Biochemist: The target is a secretion system C-terminal sorting domain-containing protein from Ornithobacterium rhinotracheale. Where does our nanobody sit on it?

Target: MKKYLLVLLLAIAYMHAESFGDFQRSEAVGCQSFENKIDQDRVKLSPNPAVDSFKVYVEDGEEIKGITIYSILGSVVFNKEVSSKSKKSIEINISNLKKGKYLVKVFFADNSSEVKPLIKQ

Starting nanobody: QVQLVESGGGLVQAGGSLRLSCAASGNLLRNYIMGWYRQTPGSQRELVATIFSARGRYAGNTNYVDSVKGRFTISGDNAKNTVYLQMSSLKPEDTAVYYCNLIAFDLDSEPTPDYWGQGTQVTVSS

Structural biologist: It covers strands bearing target Tyr70, Leu103, Lys105 and Val115, and the loop from Ile72 to Val76. All structures and binding outcomes here are computed, and none is backed by experiment. Numbering runs sequentially along each chain, without an antibody scheme.

Biochemist: The first trial edits the binder's aspartate 106 to arginine, in CDR3. What happens?

Structural biologist: Asp106 only grazes target Lys101. Predicted binding is unchanged, so the starting design stays. Arg106 forms a backbone hydrogen bond with that lysine, to no evident advantage.

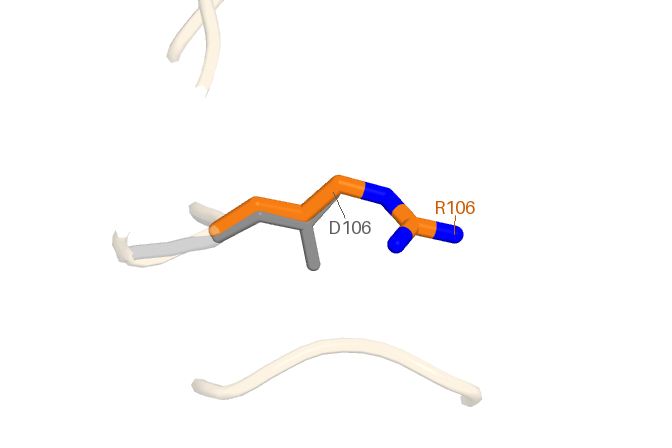
Aspartate 106 to arginine, overlaid; close-ups show old side chains gray, new ones orange and any target residues blue. Only one of the repeated predictions is pictured each time, with dashes for its possible hydrogen bonds; the text counts only contacts that most of the models share.

Biochemist: What about glycine 26 to histidine, isoleucine 33 to serine, threonine 50 to isoleucine and phenylalanine 105 to tyrosine?

Structural biologist: In CDR1, Gly26 has no lasting contact, while Ile33 rests on target Tyr70 and Gly74. Thr50 in CDR2 brushes that patch, and Phe105 in CDR3 lies against target Ile72 and Leu103. The predicted loss is large, with no reliable placement of the binder. Added polarity may spoil hydrophobic packing, but no single edit can be blamed.

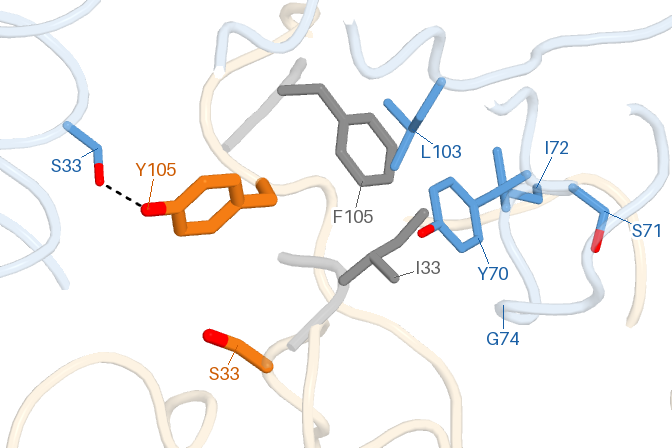
Phenylalanine 105 to tyrosine and isoleucine 33 to serine, near target Tyr70, Ile72, Gly74 and Leu103.

Biochemist: And threonine 112 to valine, in CDR3?

Structural biologist: Thr112 sits against target Leu103 and Val115. Predicted binding is improved, making this the best design so far. Val112 keeps both contacts and adds target Pro117, while the pose shifts and binder Asp108 gains a salt bridge to target Lys101. Replacing a hydroxyl with a methyl probably suits this nonpolar patch without demanding much more room.

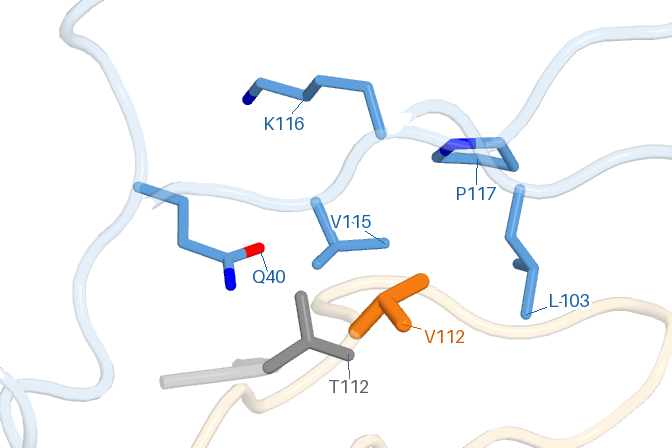
Threonine 112 to valine, with target Leu103, Val115 and Pro117.

Biochemist: Building on that, glutamate 110 to aspartate?

Structural biologist: Glu110, in CDR3, leans on target Pro117. There is no predicted gain or loss, and the edit is dropped. Asp110 keeps the contact and adds a salt bridge to target Lys116, which may barely repay the cost of displacing water.

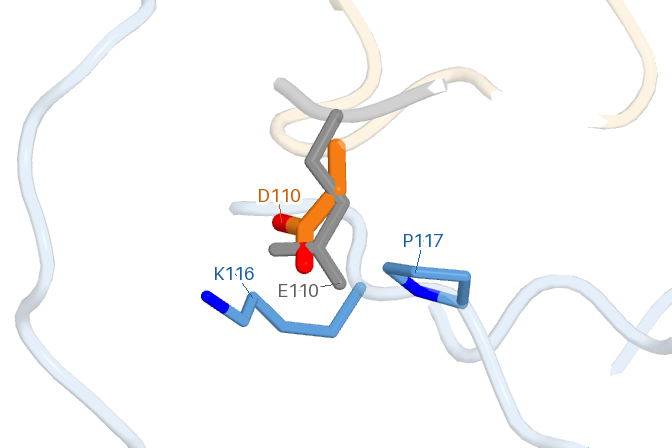
Glutamate 110 to aspartate, beside target Lys116 and Pro117.

Biochemist: Suppose glutamate 110 to aspartate comes with proline 113 to tyrosine.

Structural biologist: Glu110 meets target Pro117, whereas Pro113 has no regular partner. Predicted binding stays level, so neither is kept. Asp110 now only skims the proline, and Tyr113 stays free. Target Lys101 trades its salt bridge for backbone hydrogen bonds with CDR3, perhaps an even exchange.

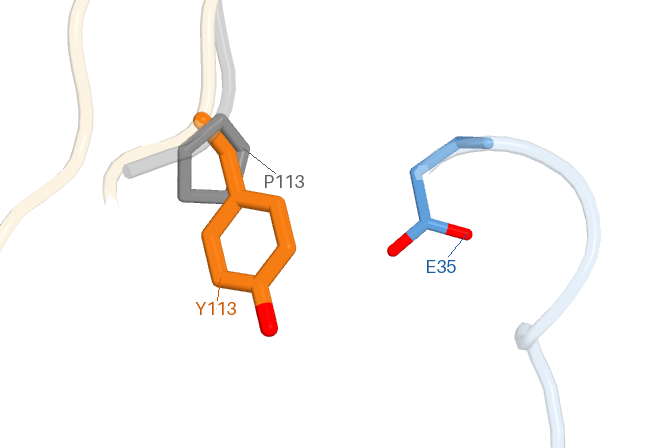
Proline 113 to tyrosine, overlaid, near target Glu35.

Biochemist: How do isoleucine 33 to tryptophan and aspartate 108 to tryptophan fare?

Structural biologist: Ile33 contacts target Tyr70 and Gly74, and Asp108 pairs with target Lys101. This is a far poorer predicted binder, without a dependable pose. Crowding at position 33 is plausible, though the edits are not separated.

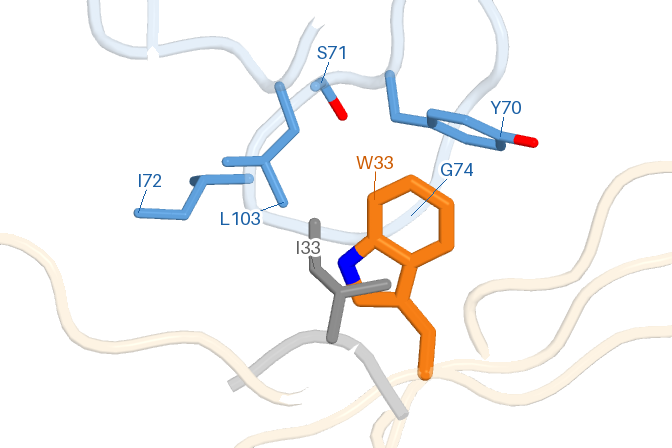
Isoleucine 33 to tryptophan, with target Tyr70, Gly74 and Leu103.

Biochemist: Within CDR3, what of asparagine 101 to aspartate, phenylalanine 105 to threonine, leucine 107 to asparagine and aspartate 114 to serine?

Structural biologist: Binder Asn101 hydrogen bonds to target Lys105, and Asp114 forms a salt bridge with it. Binder Phe105 and Leu107 cover target Ile72. Predicted binding is sharply reduced, and no trustworthy pose emerges. Stripping hydrophobic cover while rearranging charges is probably too disruptive.

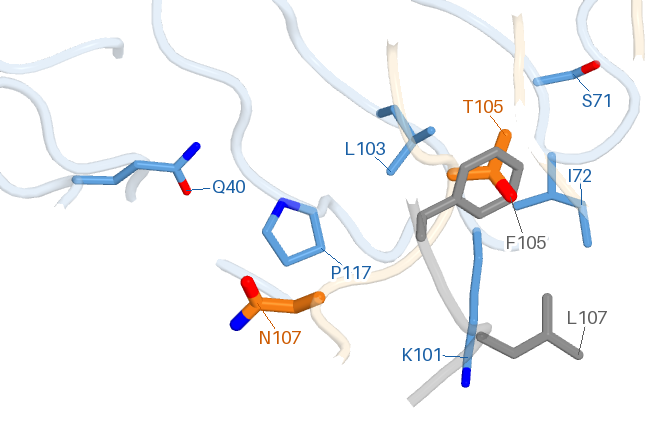
Leucine 107 to asparagine and phenylalanine 105 to threonine, overlaid, near target Ile72, Lys101 and Leu103.

Biochemist: And tyrosine 115 to tryptophan?

Structural biologist: Tyr115, in CDR3, touches target Ile38. Predicted binding is about the same, and tyrosine stays. Trp115 loses the contact, suggesting that it matters little.

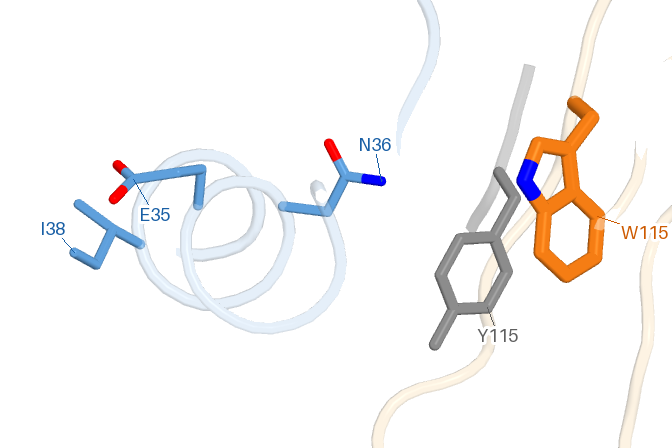
Tyrosine 115 to tryptophan, near target Glu35, Asn36 and Ile38.

Biochemist: What about phenylalanine 52 to leucine with aspartate 106 to arginine?

Structural biologist: Phe52, in CDR2, lies on target Leu73 and Gly74; Asp106 currently has no stable contact. The pair brings a predicted gain, and both carry forward. Leu52 holds the same contacts, and Arg106 makes a backbone hydrogen bond with target Lys101, which loses its salt bridge to binder Asp108. Since the arginine was neutral earlier, leucine may fit the loop better, but it is never tested alone.

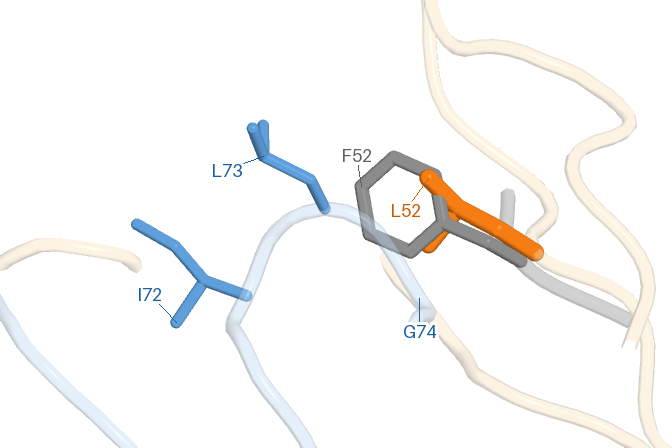
Phenylalanine 52 to leucine, with target Ile72, Leu73 and Gly74.

Biochemist: Then tyrosine 58 to phenylalanine and serine 109 to glycine?

Structural biologist: Tyr58, in CDR2, meets target Leu73, and Ser109 grazes target Lys101. Predicted binding is unchanged, and neither is adopted. In the shifted pose Phe58 loses its contact and Gly109 brushes target Pro117, so both old side chains seem dispensable.

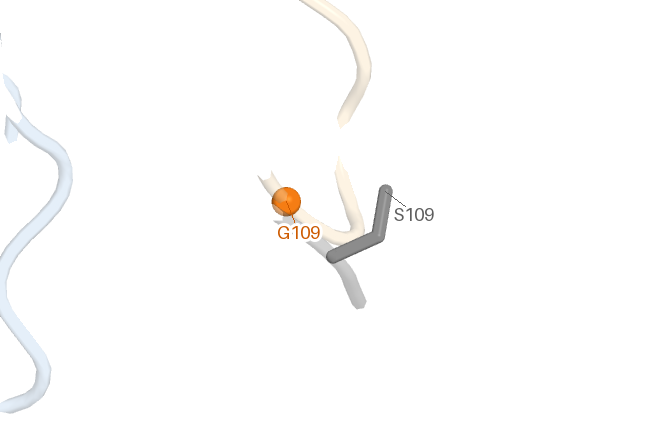
Serine 109 to glycine, with no target residue close enough to draw.

Biochemist: Take leucine 28 to isoleucine, tyrosine 58 to phenylalanine, glutamate 110 to aspartate and proline 113 to tyrosine together.

Structural biologist: Leu28, in CDR1, and Pro113 lack steady partners; Tyr58 touches target Leu73, and Glu110 target Pro117. The result is a better predicted binder and becomes the best design so far. Ile28 and Phe58 make no lasting contact, Asp110 stays on the proline, and Tyr113 skims target Ile38. As the pose shifts, a backbone hydrogen bond with target Lys101 passes from binder Leu107 to Ser109. These contacts do not explain the gain.

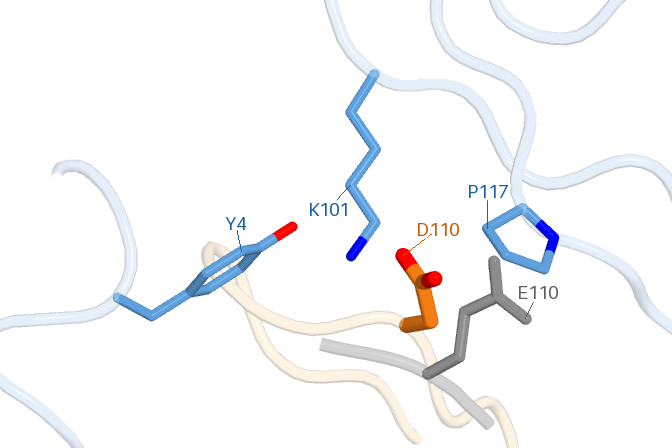
Glutamate 110 to aspartate, overlaid, near target Tyr4, Lys101 and Pro117.

Biochemist: From there, leucine 29 to phenylalanine, arginine 106 to serine, aspartate 110 to glycine and tyrosine 113 to leucine?

Structural biologist: Leu29 has no regular partner; the others meet target Lys101, Pro117 and, faintly, Ile38, respectively. Predicted binding is reduced, so the set is discarded. Ser106 preserves the backbone hydrogen bond, but Gly110 leaves the proline. That lost contact or a floppier CDR3 could contribute.

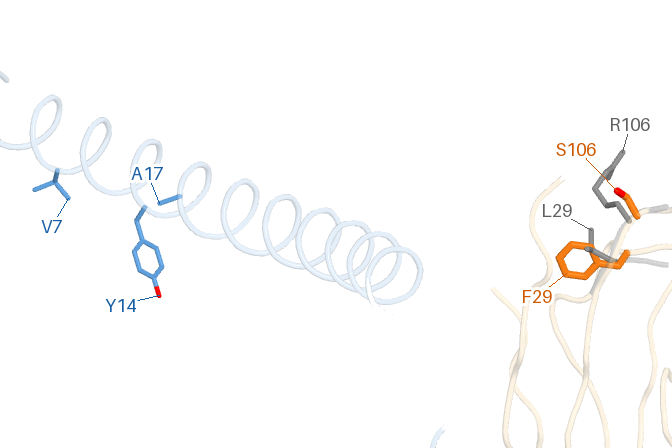
Arginine 106 to serine and leucine 29 to phenylalanine, with target Val7, Tyr14 and Ala17.

Biochemist: What follows from asparagine 27 to glutamine and aspartate 114 to leucine?

Structural biologist: Asn27, in CDR1, makes no stable contact. Asp114 pairs with target Lys105, hydrogen bonds to target Ser113 and touches target Val115. A large predicted loss follows, with no credible pose. Removing the aspartate's polar bonds is the likelier cause, though it is not isolated.

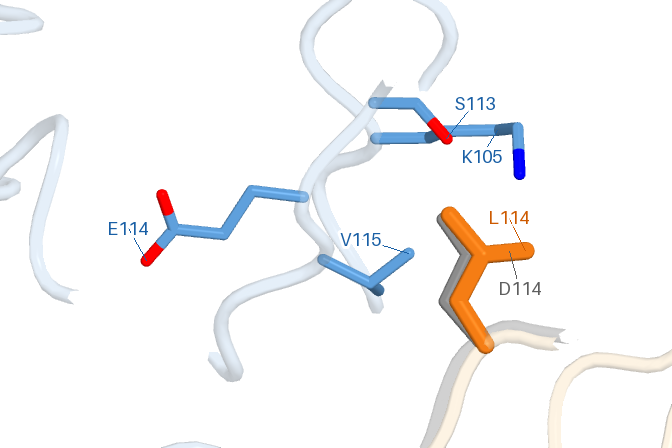
Aspartate 114 to leucine, overlaid, near target Lys105, Ser113 and Val115.

Biochemist: And leucine 29 to phenylalanine with arginine 30 to glutamate?

Structural biologist: Neither CDR1 residue engages the target steadily. Predicted binding holds level, and the edits are left behind. The pose shifts, but the replacements find no partners either, which may be why a charge reversal is tolerated.

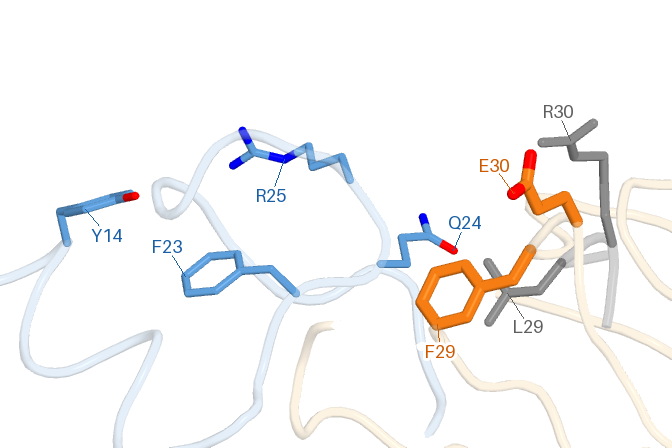
Leucine 29 to phenylalanine and arginine 30 to glutamate, with target Tyr14, Phe23, Gln24 and Arg25.

Biochemist: What does isoleucine 33 to glutamate do alone?

Structural biologist: Ile33 lies against target Tyr70 and Gly74. Predicted binding is greatly reduced, and the binder cannot be placed reliably. Here one edit is responsible, probably because burying a charge against a largely nonpolar surface is costly.

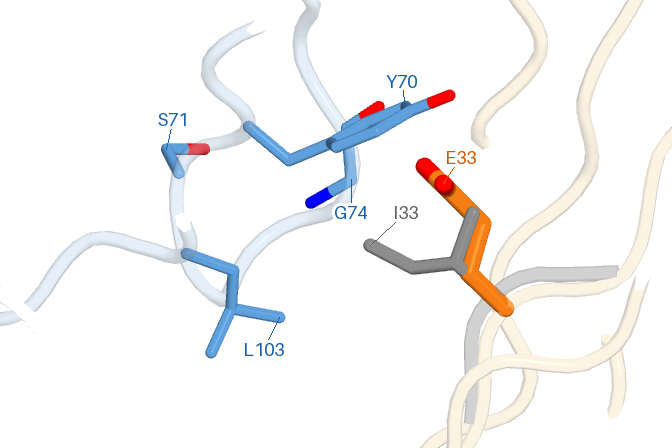
Isoleucine 33 to glutamate, overlaid, near target Tyr70, Gly74 and Leu103.

Biochemist: How about tyrosine 32 to asparagine, leucine 52 to aspartate, proline 111 to glycine and tyrosine 113 to proline?

Structural biologist: Leu52 covers target Leu73 and Gly74, Tyr113 grazes target Ile38, and the others lack steady contacts. This makes a much poorer predicted binder. Asp52 still meets the loop, but the pose shifts, parting binder Val112 from target Pro117 and binder Tyr37 from target Lys105. A charge beside target Leu73 may be unfavorable, and moving a proline could reshape CDR3.

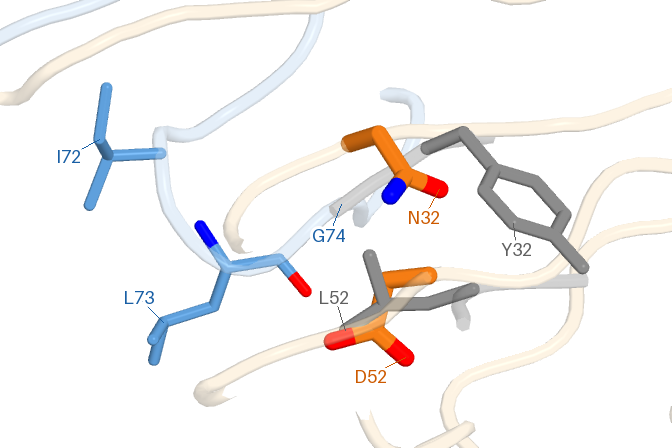
Leucine 52 to aspartate and tyrosine 32 to asparagine, with target Ile72, Leu73 and Gly74.

Biochemist: And isoleucine 33 to aspartate, leucine 107 to tyrosine, proline 111 to alanine and tyrosine 115 to tryptophan?

Structural biologist: Ile33 rests on target Tyr70 and Gly74, and Leu107 on target Ile72; the others have no lasting partner here. The predicted loss is severe, leaving no dependable pose. Aspartate may act as glutamate did at position 33, though the other edits could contribute.

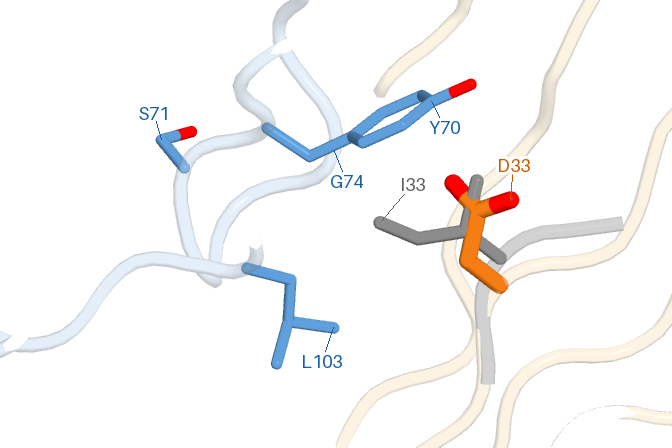
Isoleucine 33 to aspartate, with target Tyr70, Gly74 and Leu103.

Biochemist: What of leucine 29 to isoleucine, isoleucine 33 to leucine, leucine 52 to serine and aspartate 108 to glutamine?

Structural biologist: Ile33 and Leu52 share target Gly74, Asp108 brushes target Lys101, and Leu29 is unengaged. Predicted binding falls steeply. Leu33 keeps its contacts and adds target Leu103, but Ser52 retains only target Leu73. In the shifted pose, binder Asn61 and Asn63 lose hydrogen bonds to the backbone of target Leu73 and Val76, although binder Thr50 gains one to target Gly74. A disturbed fit around that loop seems likely, with no single edit clearly responsible.

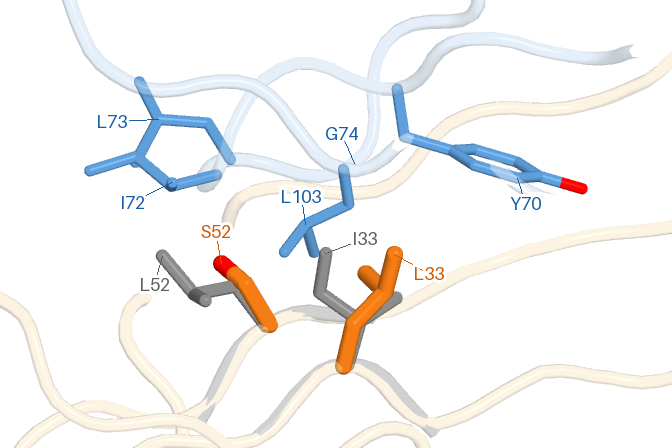
Isoleucine 33 to leucine and leucine 52 to serine, overlaid, near target Tyr70, Leu73, Gly74 and Leu103.

Biochemist: Which design comes out best overall?

Structural biologist: The one carrying Ile28, Leu52, Phe58, Arg106, Asp110, Val112 and Tyr113. It is a far better predicted binder than the start, with a confidently modelled interface.

Its sequence: QVQLVESGGGLVQAGGSLRLSCAASGNILRNYIMGWYRQTPGSQRELVATILSARGRFAGNTNYVDSVKGRFTISGDNAKNTVYLQMSSLKPEDTAVYYCNLIAFRLDSDPVYDYWGQGTQVTVSS

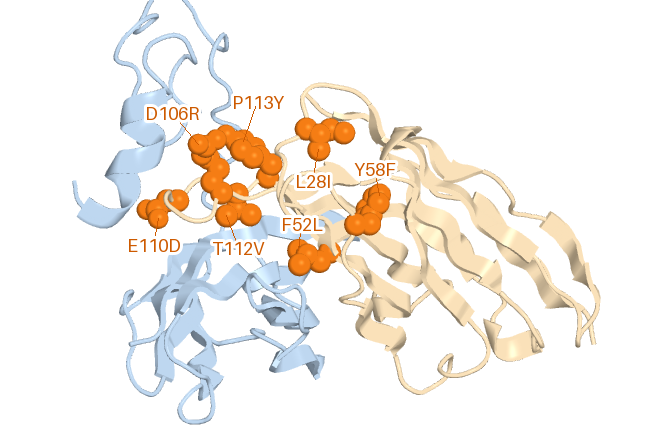
The final complex, with the target pale blue, the binder pale orange and side chains that differ from the start as orange spheres.

Biochemist: So what does this target want from a binder?

Structural biologist: The predictions favor nonpolar side chains on its hydrophobic patches: binder Ile33 against target Tyr70 and Gly74, Leu52 against target Leu73, and Val112 against target Leu103, Val115 and Pro117. They also favor keeping binder Phe105 and Leu107 over target Ile72, and polar Asn101 and acidic Asp114 beside target Lys105, though that evidence comes from combined edits.

The binder's framework supplies contacts that no trial edits, including aromatic Tyr37 and Trp116 on target Phe107, and hydrogen bonds from Asn61 and Asn63 to the target loop's backbone. Binder positions 29, 30, 58 and 115 appear more forgiving.

The predictions argue most directly against a negative charge at binder position 33, and more tentatively against other replacements there, polar residues at 52 or 105, and removing Asp114. An extra salt bridge or hydrogen bond does not by itself ensure a predicted gain.